Designing an antibody Fv against a Pseudogymnoascus ABM domain-containing protein

Target, an ABM domain-containing protein from unclassified Pseudogymnoascus: MAVDVIATIYAAPGKVDRVAELLGNHANWVQTNEPRTLRYELKRQVDSKTKVEELVMIETYADMEAIKEHGGTKEFRALGKILKEEGLVTAPTQIRFVKHVAGFSRL

Starting Fv, numbered sequentially along each chain: VH: EVKLEESGGGLVQPGGSMKLSCAASGFTFSKFWSDWVRQSPEKGLEWVAEIENKKHNYATNYAESVKGRFTISRDDSRSVVYLQMNNLKPEDTGIYYCTGFYLTYWGQGTTLTVSS VL: DIVLTQSPASLAVSLGQRATISCRASESLDAGGRLYLNWFQQKAGQPPKFLIYAAQLLDSGVPARFSGSGSGTDFSLIIHPVEEDDTAVYFCQQNADDRTTFGGGTKLEIK

This is the structural model for those sequences.
């Protein structure tokens, strides 16, 4: 059964472009190396007046093995380490594990 | 179906050596990431060693308590992971589990007893 | 190494009631958008079995009466309602750094 994740990343003031670069580079690595990660899209708040430094990652994994693989890779762990050690975020990433209720995707 | 089968355990004297094997099947072994975990009444569950797949150059990591004495290795053509254990101590006694895919799959374990 | 302290060491719970098992970490397990705290179940004579991923996500085939919660350093495993099949030892496990550690275990008995 597919696993869907919605993650909100809270970039530190002036760091949103650096965070987006790191996450984007990682998404490229995921696209090449994790074929069972079905969706891994980075989005950014459009109206900056209310949520200026937020990034949103929208993720879909084919099953529990796929999400465990992704979270366990050295590449993903290295990204998390950089975000923490370089002070690039102001709060822990908000993670929501969600499941389908209704709607569709035209892919 | 994923299967992990350990072998090679037994009784050994302190200072001795033993080699454990883990035969793996039911998946593409070259993508396999493996860890050894041991269990004893005194220490509970204790991670021992890991070996990464070919993509990460078969990198290894060890618990401090076994570093320099234990060597994890693998043979992808035979789908086997090994744990070479040297200079064994009584505190190494326990059940040794082969695991895979970030502790998702576990073998039944093989018992090592280090005693005079 | 990150130390995981489980409590209680054992508990006996009546059939149909609620069991709560705590795991406290010596440092935060929030890392890079993941809670690196997992739960395992071990029945007598068997290897540990993966139960909960990332503090709250049930592994495949795990019944909905299991749930997990917590963040930072404080985590809980909840079983409600407790059934006969739940007699086991439960372990928390962290992999927030490159040195996995386990809690000391909590033995659950049905009374």
């Amino acid at each position: 059964m597919a696993v869907d994740v919605i993650a909100t990343i809270y970039a530190a003031p002036g760091k949103v472009d650096r965070v987006a670069e790191l996450l984007g580079n990682h998404a490229n690595w995921v696209q090449t190396n994790e074929p069972r990660t079905l969706r891994y899209e980075l989005k950014r708040q459009v109206d900056s007046k209310t949520k200026v430094e937020e990034l949103v990652m929208i993720e879909t994994y084919a099953d529990m093995e796929a999400i465990k693989e992704h979270g366990g890779t050295k590449e993903f762990r290295a990204l998390g380490k950089i975000l923490k050690e370089e002070g690039l975020v102001t709060a822990p990433t908000q993670i929501r594990f969600v499941k389908h209720v209704a709607g569709f995707s035209r892919l | 179906e994923v299967k992990l089968e350990e072998s090679g355990g037994g009784l050994v004297q302190p200072g001795g050596s033993m080699k454990l094997s883990c035969a793996a099947s039911g998946f593409t072994f070259s993508k396999f990431w493996s860890d050894w975990v041991r269990q004893s009444p005194e220490k509970g569950l204790e991670w021992v060693a890991e070996i990464e797949n070919k993509k990460h150059n078969y990198a290894t990591n060890y618990a401090e308590s076994v570093k320099g004495r234990f060597t994890i290795s693998r043979d992808d053509s035979r789908s086997v992971v090994y744990l070479q254990m040297n200079n064994l101590k009584p505190e190494d006694t326990g059940i040794y589990y082969c695991t895979g895919f970030y502790l998702t799959y576990w073998g039944q374990g093989t018992t090592l007893t280090v005693s005079s | 190494d990150i130390v995981l302290t489980q409590s209680p060491a054992s508990l006996a719970v009546s059939l149909g009631q609620r069991a709560t098992i705590s795991c406290r970490a010596s440092e935060s397990l929030d890392a890079g958008g993941r809670l690196y705290l997992n739960w395992f179940q071990q029945k007598a004579g068997q290897p540990p079995k993966f139960l909960i991923y990332a503090a709250q996500l049930l592994d495949s085939g795990v019944p909905a009466r299991f749930s997990g919660s917590g963040s930072g350093t404080d985590f809980s495993l909840i079983i409600h309602p407790v059934e006969e099949d739940d007699t086991a030892v439960y372990f928390c496990q962290q992999n927030a750094d490159d040195r996995t550690t386990f809690g000391g275990g909590t033995k659950l008995e049905i009374k």

All complexes were modelled, so structures and binding outcomes alike are predictions, not measurements.

1. Predicted binding after light Y36W and light Q56F was sharply reduced, and the starting design remained the running best. Light Tyr36 had hydrogen-bonded to the backbone of target Gly71 and rested against Arg77, while light Gln56 had touched target Phe97. The mutant could not be placed reliably on the target, so no new contacts could explain the loss.

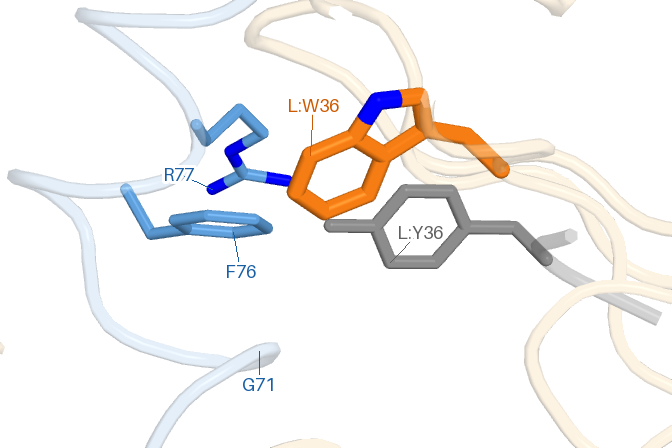
Light Y36W near target Gly71, Phe76 and Arg77, with the old side chain gray, the new one orange and target residues blue. These views use one predicted model apiece and draw its polar contacts as dashes; the text counts only contacts that most of the models share.

2. Carrying heavy Y105R and light R34Y, the modelled complex appeared far less stable than the running best, and both edits were dropped. Heavy Tyr105 had hydrogen-bonded to target Glu65; arginine instead brought a positive charge near target Lys68, a plausible source of repulsion. Light Tyr34 kept the contact with target Phe76 and added Gly71, but hydrogen bonds to target Ile67, Lys68 and Glu75 disappeared elsewhere.

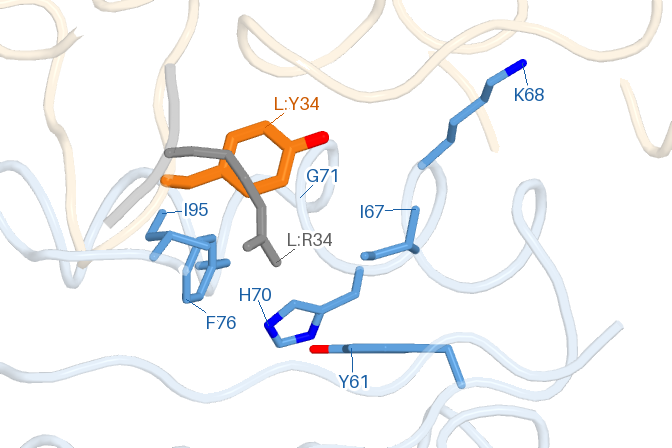
Light R34Y among target Ile67, Lys68, Gly71 and Phe76.

3. Under heavy H56N and light G32L, the interface was predicted to become stronger, making this mutant the running best. Light Gly32 had only grazed the target, whereas leucine lay against target Phe76, Leu79, Gly80 and Leu83. Covering this nonpolar helix face probably helped, although the edits were not tested separately. Heavy Asn56 gave up the histidine's hydrogen bond to target Glu75.

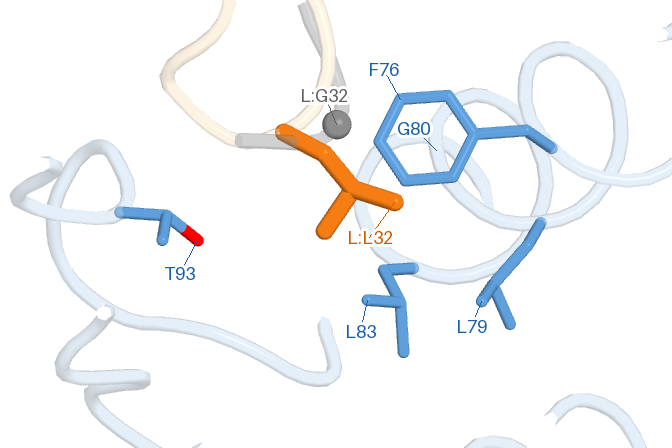
Light G32L beside target Phe76, Leu79, Gly80 and Leu83.

4. With light R34Y and light R99P swapped in, the Fv was expected to bind much like the running best, and neither edit was kept. Light Tyr34 traded the arginine's hydrogen bond to the target Ile67 backbone for packing against Gly71 and Phe76, perhaps an even exchange. Light position 99 had no lasting contact with the target as either residue.

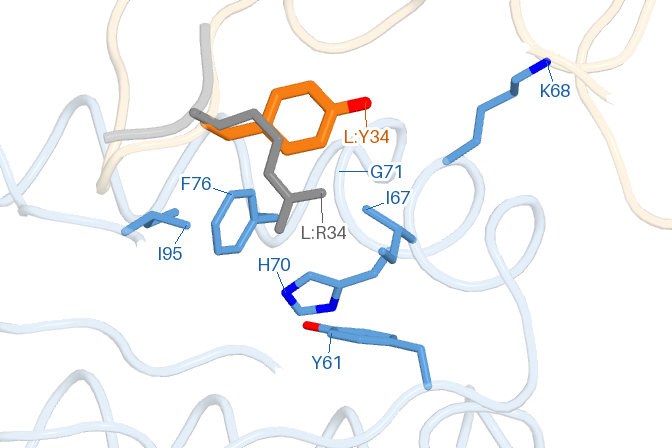
Light R34Y with target Ile67, Gly71, Phe76 and Ile95.

5. Computed binding after light Y36G and light Q56W fell steeply, and the mutant was discarded. Light Trp56 touched target Phe97 as glutamine had. Glycine at light 36, however, lost the tyrosine's hydrogen bond to target Gly71 and its packing against Gly71 and Arg77. The Fv also shifted on the target, suggesting that the ring had helped to seat it.

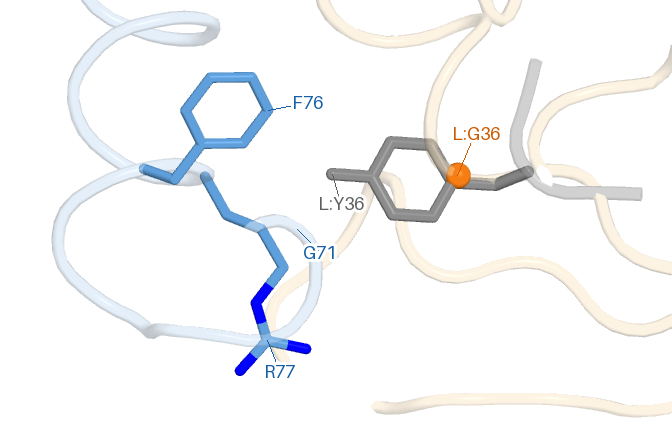
Light Y36G near target Gly71, Phe76 and Arg77.

6. With heavy W33K and light A31L, the predicted complex appeared more stable and became the running best. Light Ala31 had scarcely reached target Phe76; leucine extended along the helix to Arg77, Gly80 and Lys81. Arginine and lysine have hydrocarbon stems that can suit a leucine, which may explain the gain. Heavy Lys33 made no steady contact where tryptophan had brushed target Gly72, so its share was unclear.

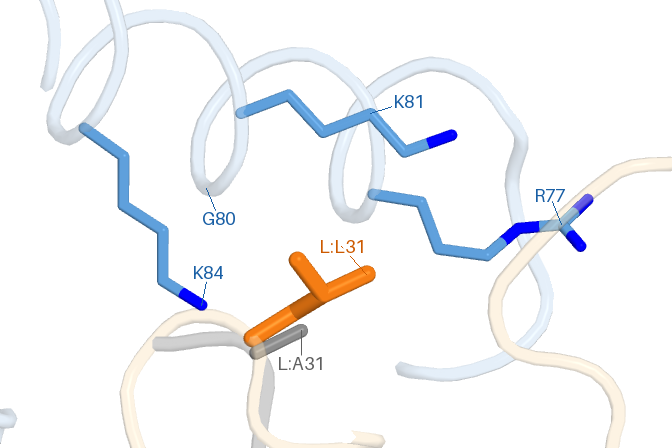
Light A31L beside target Arg77, Gly80, Lys81 and Lys84.

7. Under light Y36K and light Q56S, the modelled interface became weaker, and the running best stood. Light Lys36 preserved the hydrogen bond to the target Gly71 backbone but lost the ring's packing against Gly71, Phe76 and Arg77. Light Ser56 gave up only a faint contact with target Phe97. The hydrogen bond alone therefore seemed unable to replace tyrosine.

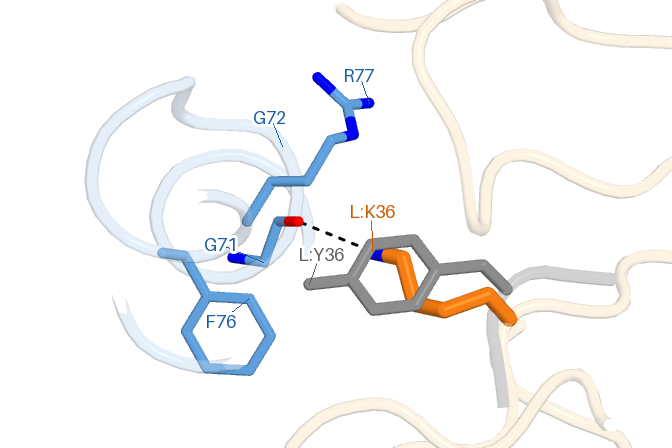
Light Y36K with target Gly71, Gly72, Phe76 and Arg77.

8. Swapping in heavy Y102E and light D97L gave a weaker predicted binder, which was set aside. Heavy Tyr102 had covered target Lys68, Glu69 and Gly72. Glutamate kept only Gly72 of these and formed a salt bridge with target Arg77, apparently too little compensation. Light Leu97 found no regular partner where aspartate had skimmed target Arg77 and Lys81.

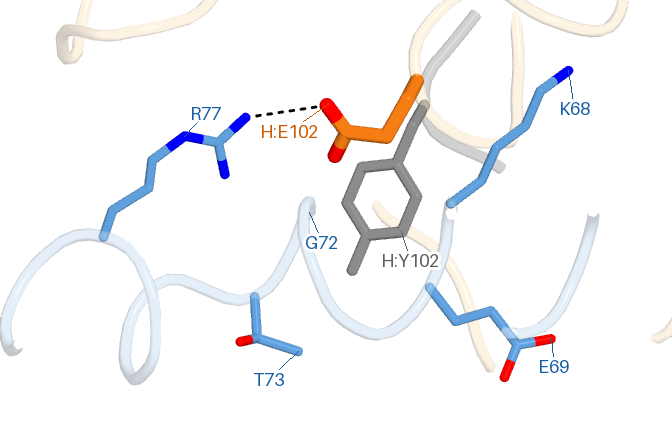
Heavy Y102E among target Lys68, Glu69, Gly72 and Arg77.

9. Predicted binding after light R34Y and light Q56G improved, and both edits entered the running best. Light Tyr34 lay against target Gly71 and Phe76 as arginine had, without its hydrogen bond to Ile67. Light Gly56 lost a marginal contact with target Phe97, and heavy Asn56 gained a hydrogen bond to target Glu75. The edited residues' own contacts did not explain the gain. Since R34Y had brought no improvement in mutant 4, its partner edit or the changed background may have mattered.

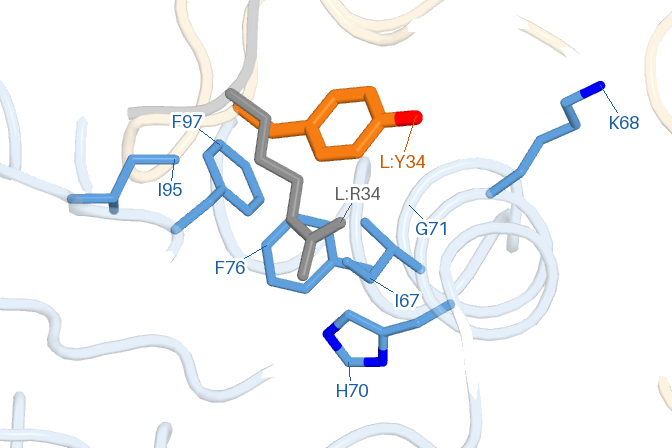
Light R34Y near target Ile67, Gly71, Phe76 and Phe97.

10. Carrying heavy E52Q and light Y53Q, the modelled complex appeared about as stable as the running best, which was retained. Light Gln53 reproduced the tyrosine's hydrogen bond to the target Met64 backbone and its packing against Lys68, adding a bond to the Lys68 backbone. Heavy Gln52 loosened the glutamate's contact with target Lys74. These changes may have been minor or may have cancelled.

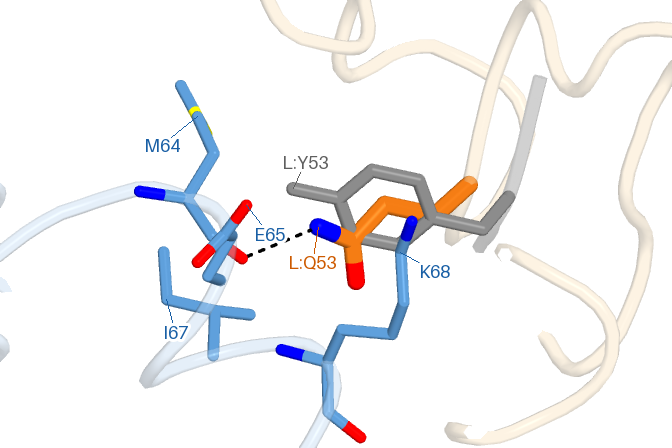
Light Y53Q beside target Met64, Glu65, Ile67 and Lys68.

11. Under heavy Y105K and light L57I, the interface was predicted to weaken, so neither edit was carried forward. Light Leu57 had spanned target Met64 and Phe97, while isoleucine, which branches closer to the backbone, reached only Met64. Heavy Lys105 lost the tyrosine's slight touch on target Glu65, and heavy Lys31 and Phe32 lost their contacts with target Glu69. Either edit could have been responsible.

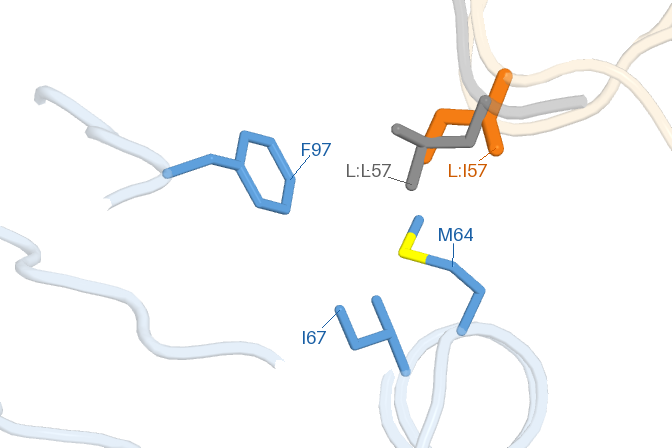
Light L57I with target Met64, Ile67 and Phe97.

12. With heavy K55S and heavy F101H swapped in, expected binding ended up level with the running best, and the edits were not adopted. Heavy Ser55 touched target Trp29 in place of the lysine's hydrogen bond to Asn33. Heavy His101 kept the phenylalanine's packing against target Glu65 and Glu69 and hydrogen-bonded to Glu69, but no longer covered Lys68. Gains and losses seemed to balance.

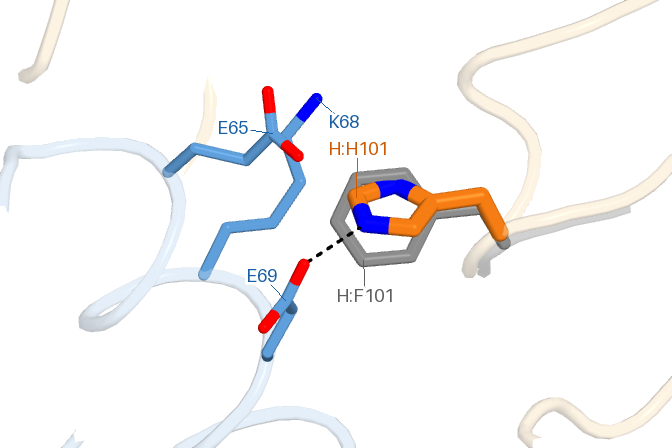
Heavy F101H near target Glu65, Lys68 and Glu69.

13. Computed binding after heavy T104E and light Y36E was greatly reduced, and the pair was rejected. Heavy Glu104 replaced the threonine's hydrogen bond to target Lys68 with a salt bridge, but also sat near the like charge of target Glu65. Light Glu36 hardly reached target Gly71, losing the tyrosine's hydrogen bond and packing. Repulsion and lost contact probably both contributed.

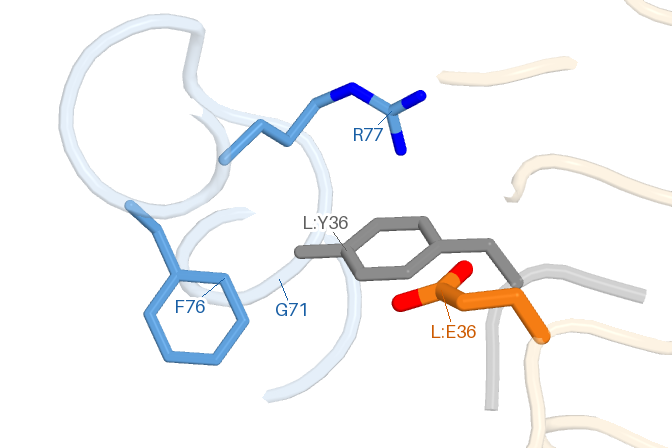
Light Y36E beside target Gly71, Phe76 and Arg77.

14. Carrying heavy F32T and heavy Y102G, the predicted complex appeared less stable, leaving the running best in place. Heavy Phe32 had leaned on target Glu69, and heavy Tyr102 on target Glu69 and Gly72. Neither smaller replacement held a contact, and the salt bridge from heavy Lys31 to target Glu69 also went. The rings seemed to supply the reach needed here.

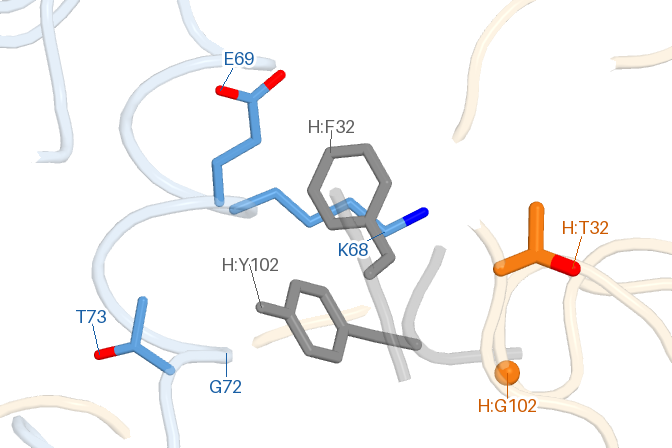
Heavy Y102G and heavy F32T with target Lys68, Glu69, Gly72 and Thr73.

15. Under light L32I and light G33I, the computed interface grew weaker, and both edits were dropped. Light Ile33 took over target Phe76, Leu79 and Gly80 from light Leu32, while light Ile32 met target Leu83, Lys84 and Val89 and bonded through its backbone to Thr93. Light Leu31 lost target Gly80 and Lys81. The new contacts may have come at the price of a less favorable loop arrangement.

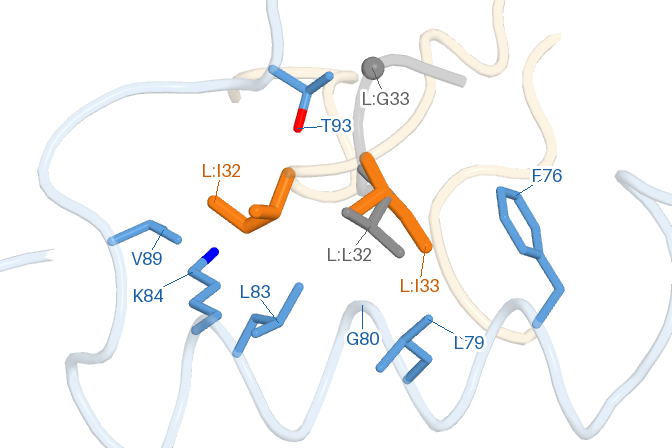
Light L32I and light G33I among target Phe76, Leu79, Leu83, Val89 and Thr93.

16. Swapping in light Y36Q and light A96K left a weaker predicted binder, which was not kept. Light Gln36 only grazed target Gly71, without the tyrosine's hydrogen bond or its contact with Arg77. The backbone of light Ala96 had hydrogen-bonded to target Lys81; lysine lost that bond and placed its charge near target Lys84, where repulsion was likely.

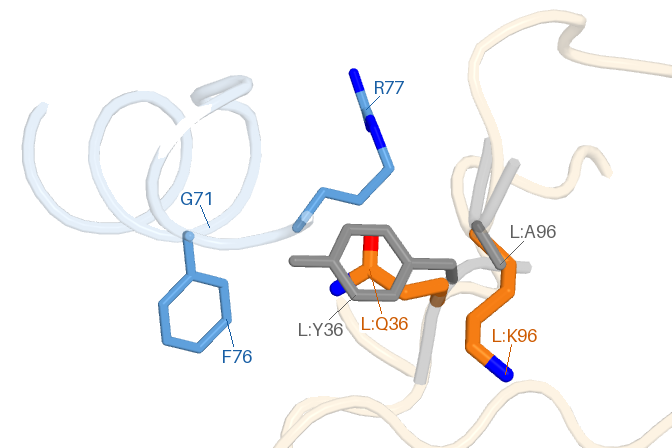
Light Y36Q and light A96K, shown with target Gly71, Phe76 and Arg77.

17. Predicted binding after heavy K31N and light D30E was essentially unchanged, so the running best stayed. Light Glu30 formed a salt bridge with target Lys84, lay against Pro92 and hydrogen-bonded to the Thr93 backbone, where the shorter aspartate had made only glancing contact. Heavy Asn31 lost the lysine's salt bridge to target Glu69, possibly offsetting those gains.

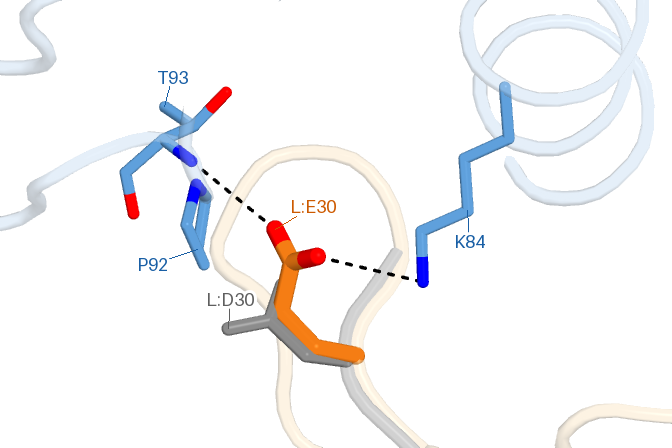
Light D30E near target Lys84, Pro92 and Thr93.

18. Carrying heavy T104D and light D97Y, the modelled complex appeared far less stable than the running best and was discarded. Heavy Asp104 exchanged a hydrogen bond to target Lys68 for a salt bridge, while light Tyr97 exchanged a salt bridge to target Lys81 for packing. Heavy Phe32, Asn56 and Phe101 also lost contacts. Disturbed heavy-chain packing, the missing light-chain charge or both could have caused the drop.

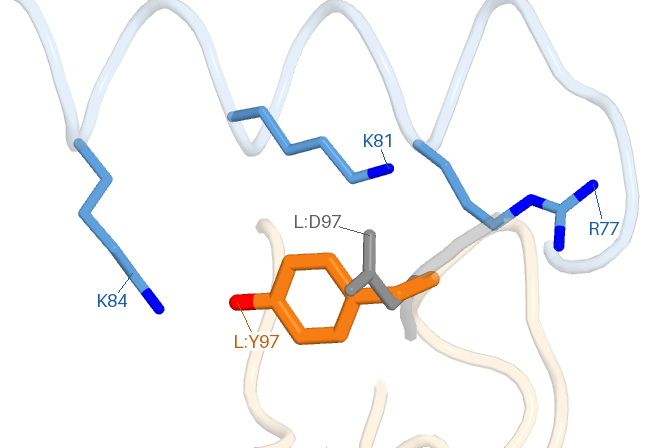
Light D97Y beside target Arg77, Lys81 and Lys84.

The best design overall was mutant 9, which carried heavy W33K and H56N together with light A31L, G32L, R34Y and Q56G. It was predicted to bind far better than the start, and its interface was modelled with confidence.

Final Fv: VH: EVKLEESGGGLVQPGGSMKLSCAASGFTFSKFKSDWVRQSPEKGLEWVAEIENKKNNYATNYAESVKGRFTISRDDSRSVVYLQMNNLKPEDTGIYYCTGFYLTYWGQGTTLTVSS VL: DIVLTQSPASLAVSLGQRATISCRASESLDLLGYLYLNWFQQKAGQPPKFLIYAAGLLDSGVPARFSGSGSGTDFSLIIHPVEEDDTAVYFCQQNADDRTTFGGGTKLEIK

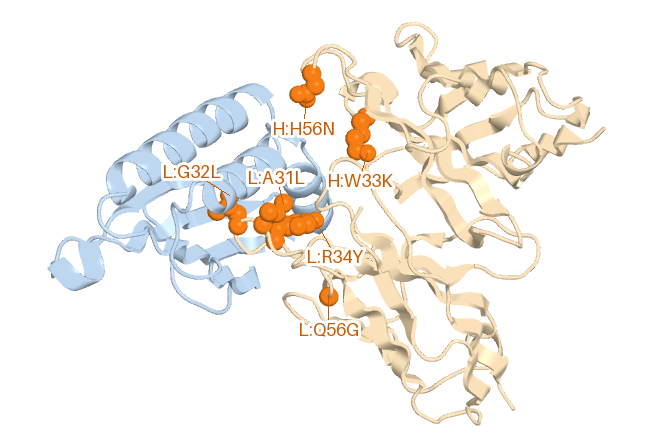
The whole final complex, with the target pale blue, the binder pale orange and side chains that differ from the start as orange spheres.

The predictions favored a binder that covered the target's helical surface from Met64 to Leu83. In the first light-chain loop, that meant leucines at 31 and 32 along target Phe76 to Leu83, and tyrosine at 36 to combine packing with a hydrogen bond to the target Gly71 backbone. Light Leu57 suited target Met64 and Phe97, and rings at heavy 32, 101 and 102 suited the surface around target Glu69. Polar partners completed the site: heavy Thr104 and light Asp59 for target Lys68, and light Asp97 for target Lys81.

The predictions disfavored every mutant that replaced light Tyr36 or heavy Tyr102, as well as those with an acid at heavy 104, a positive charge at heavy 105 or light 96, an uncharged bulky residue at light 97, or isoleucines at light 32 and 33. Because edits came in pairs, these were patterns rather than isolated effects. Overall, the models favored added nonpolar coverage of the helix over new salt bridges that came with a loss of existing packing.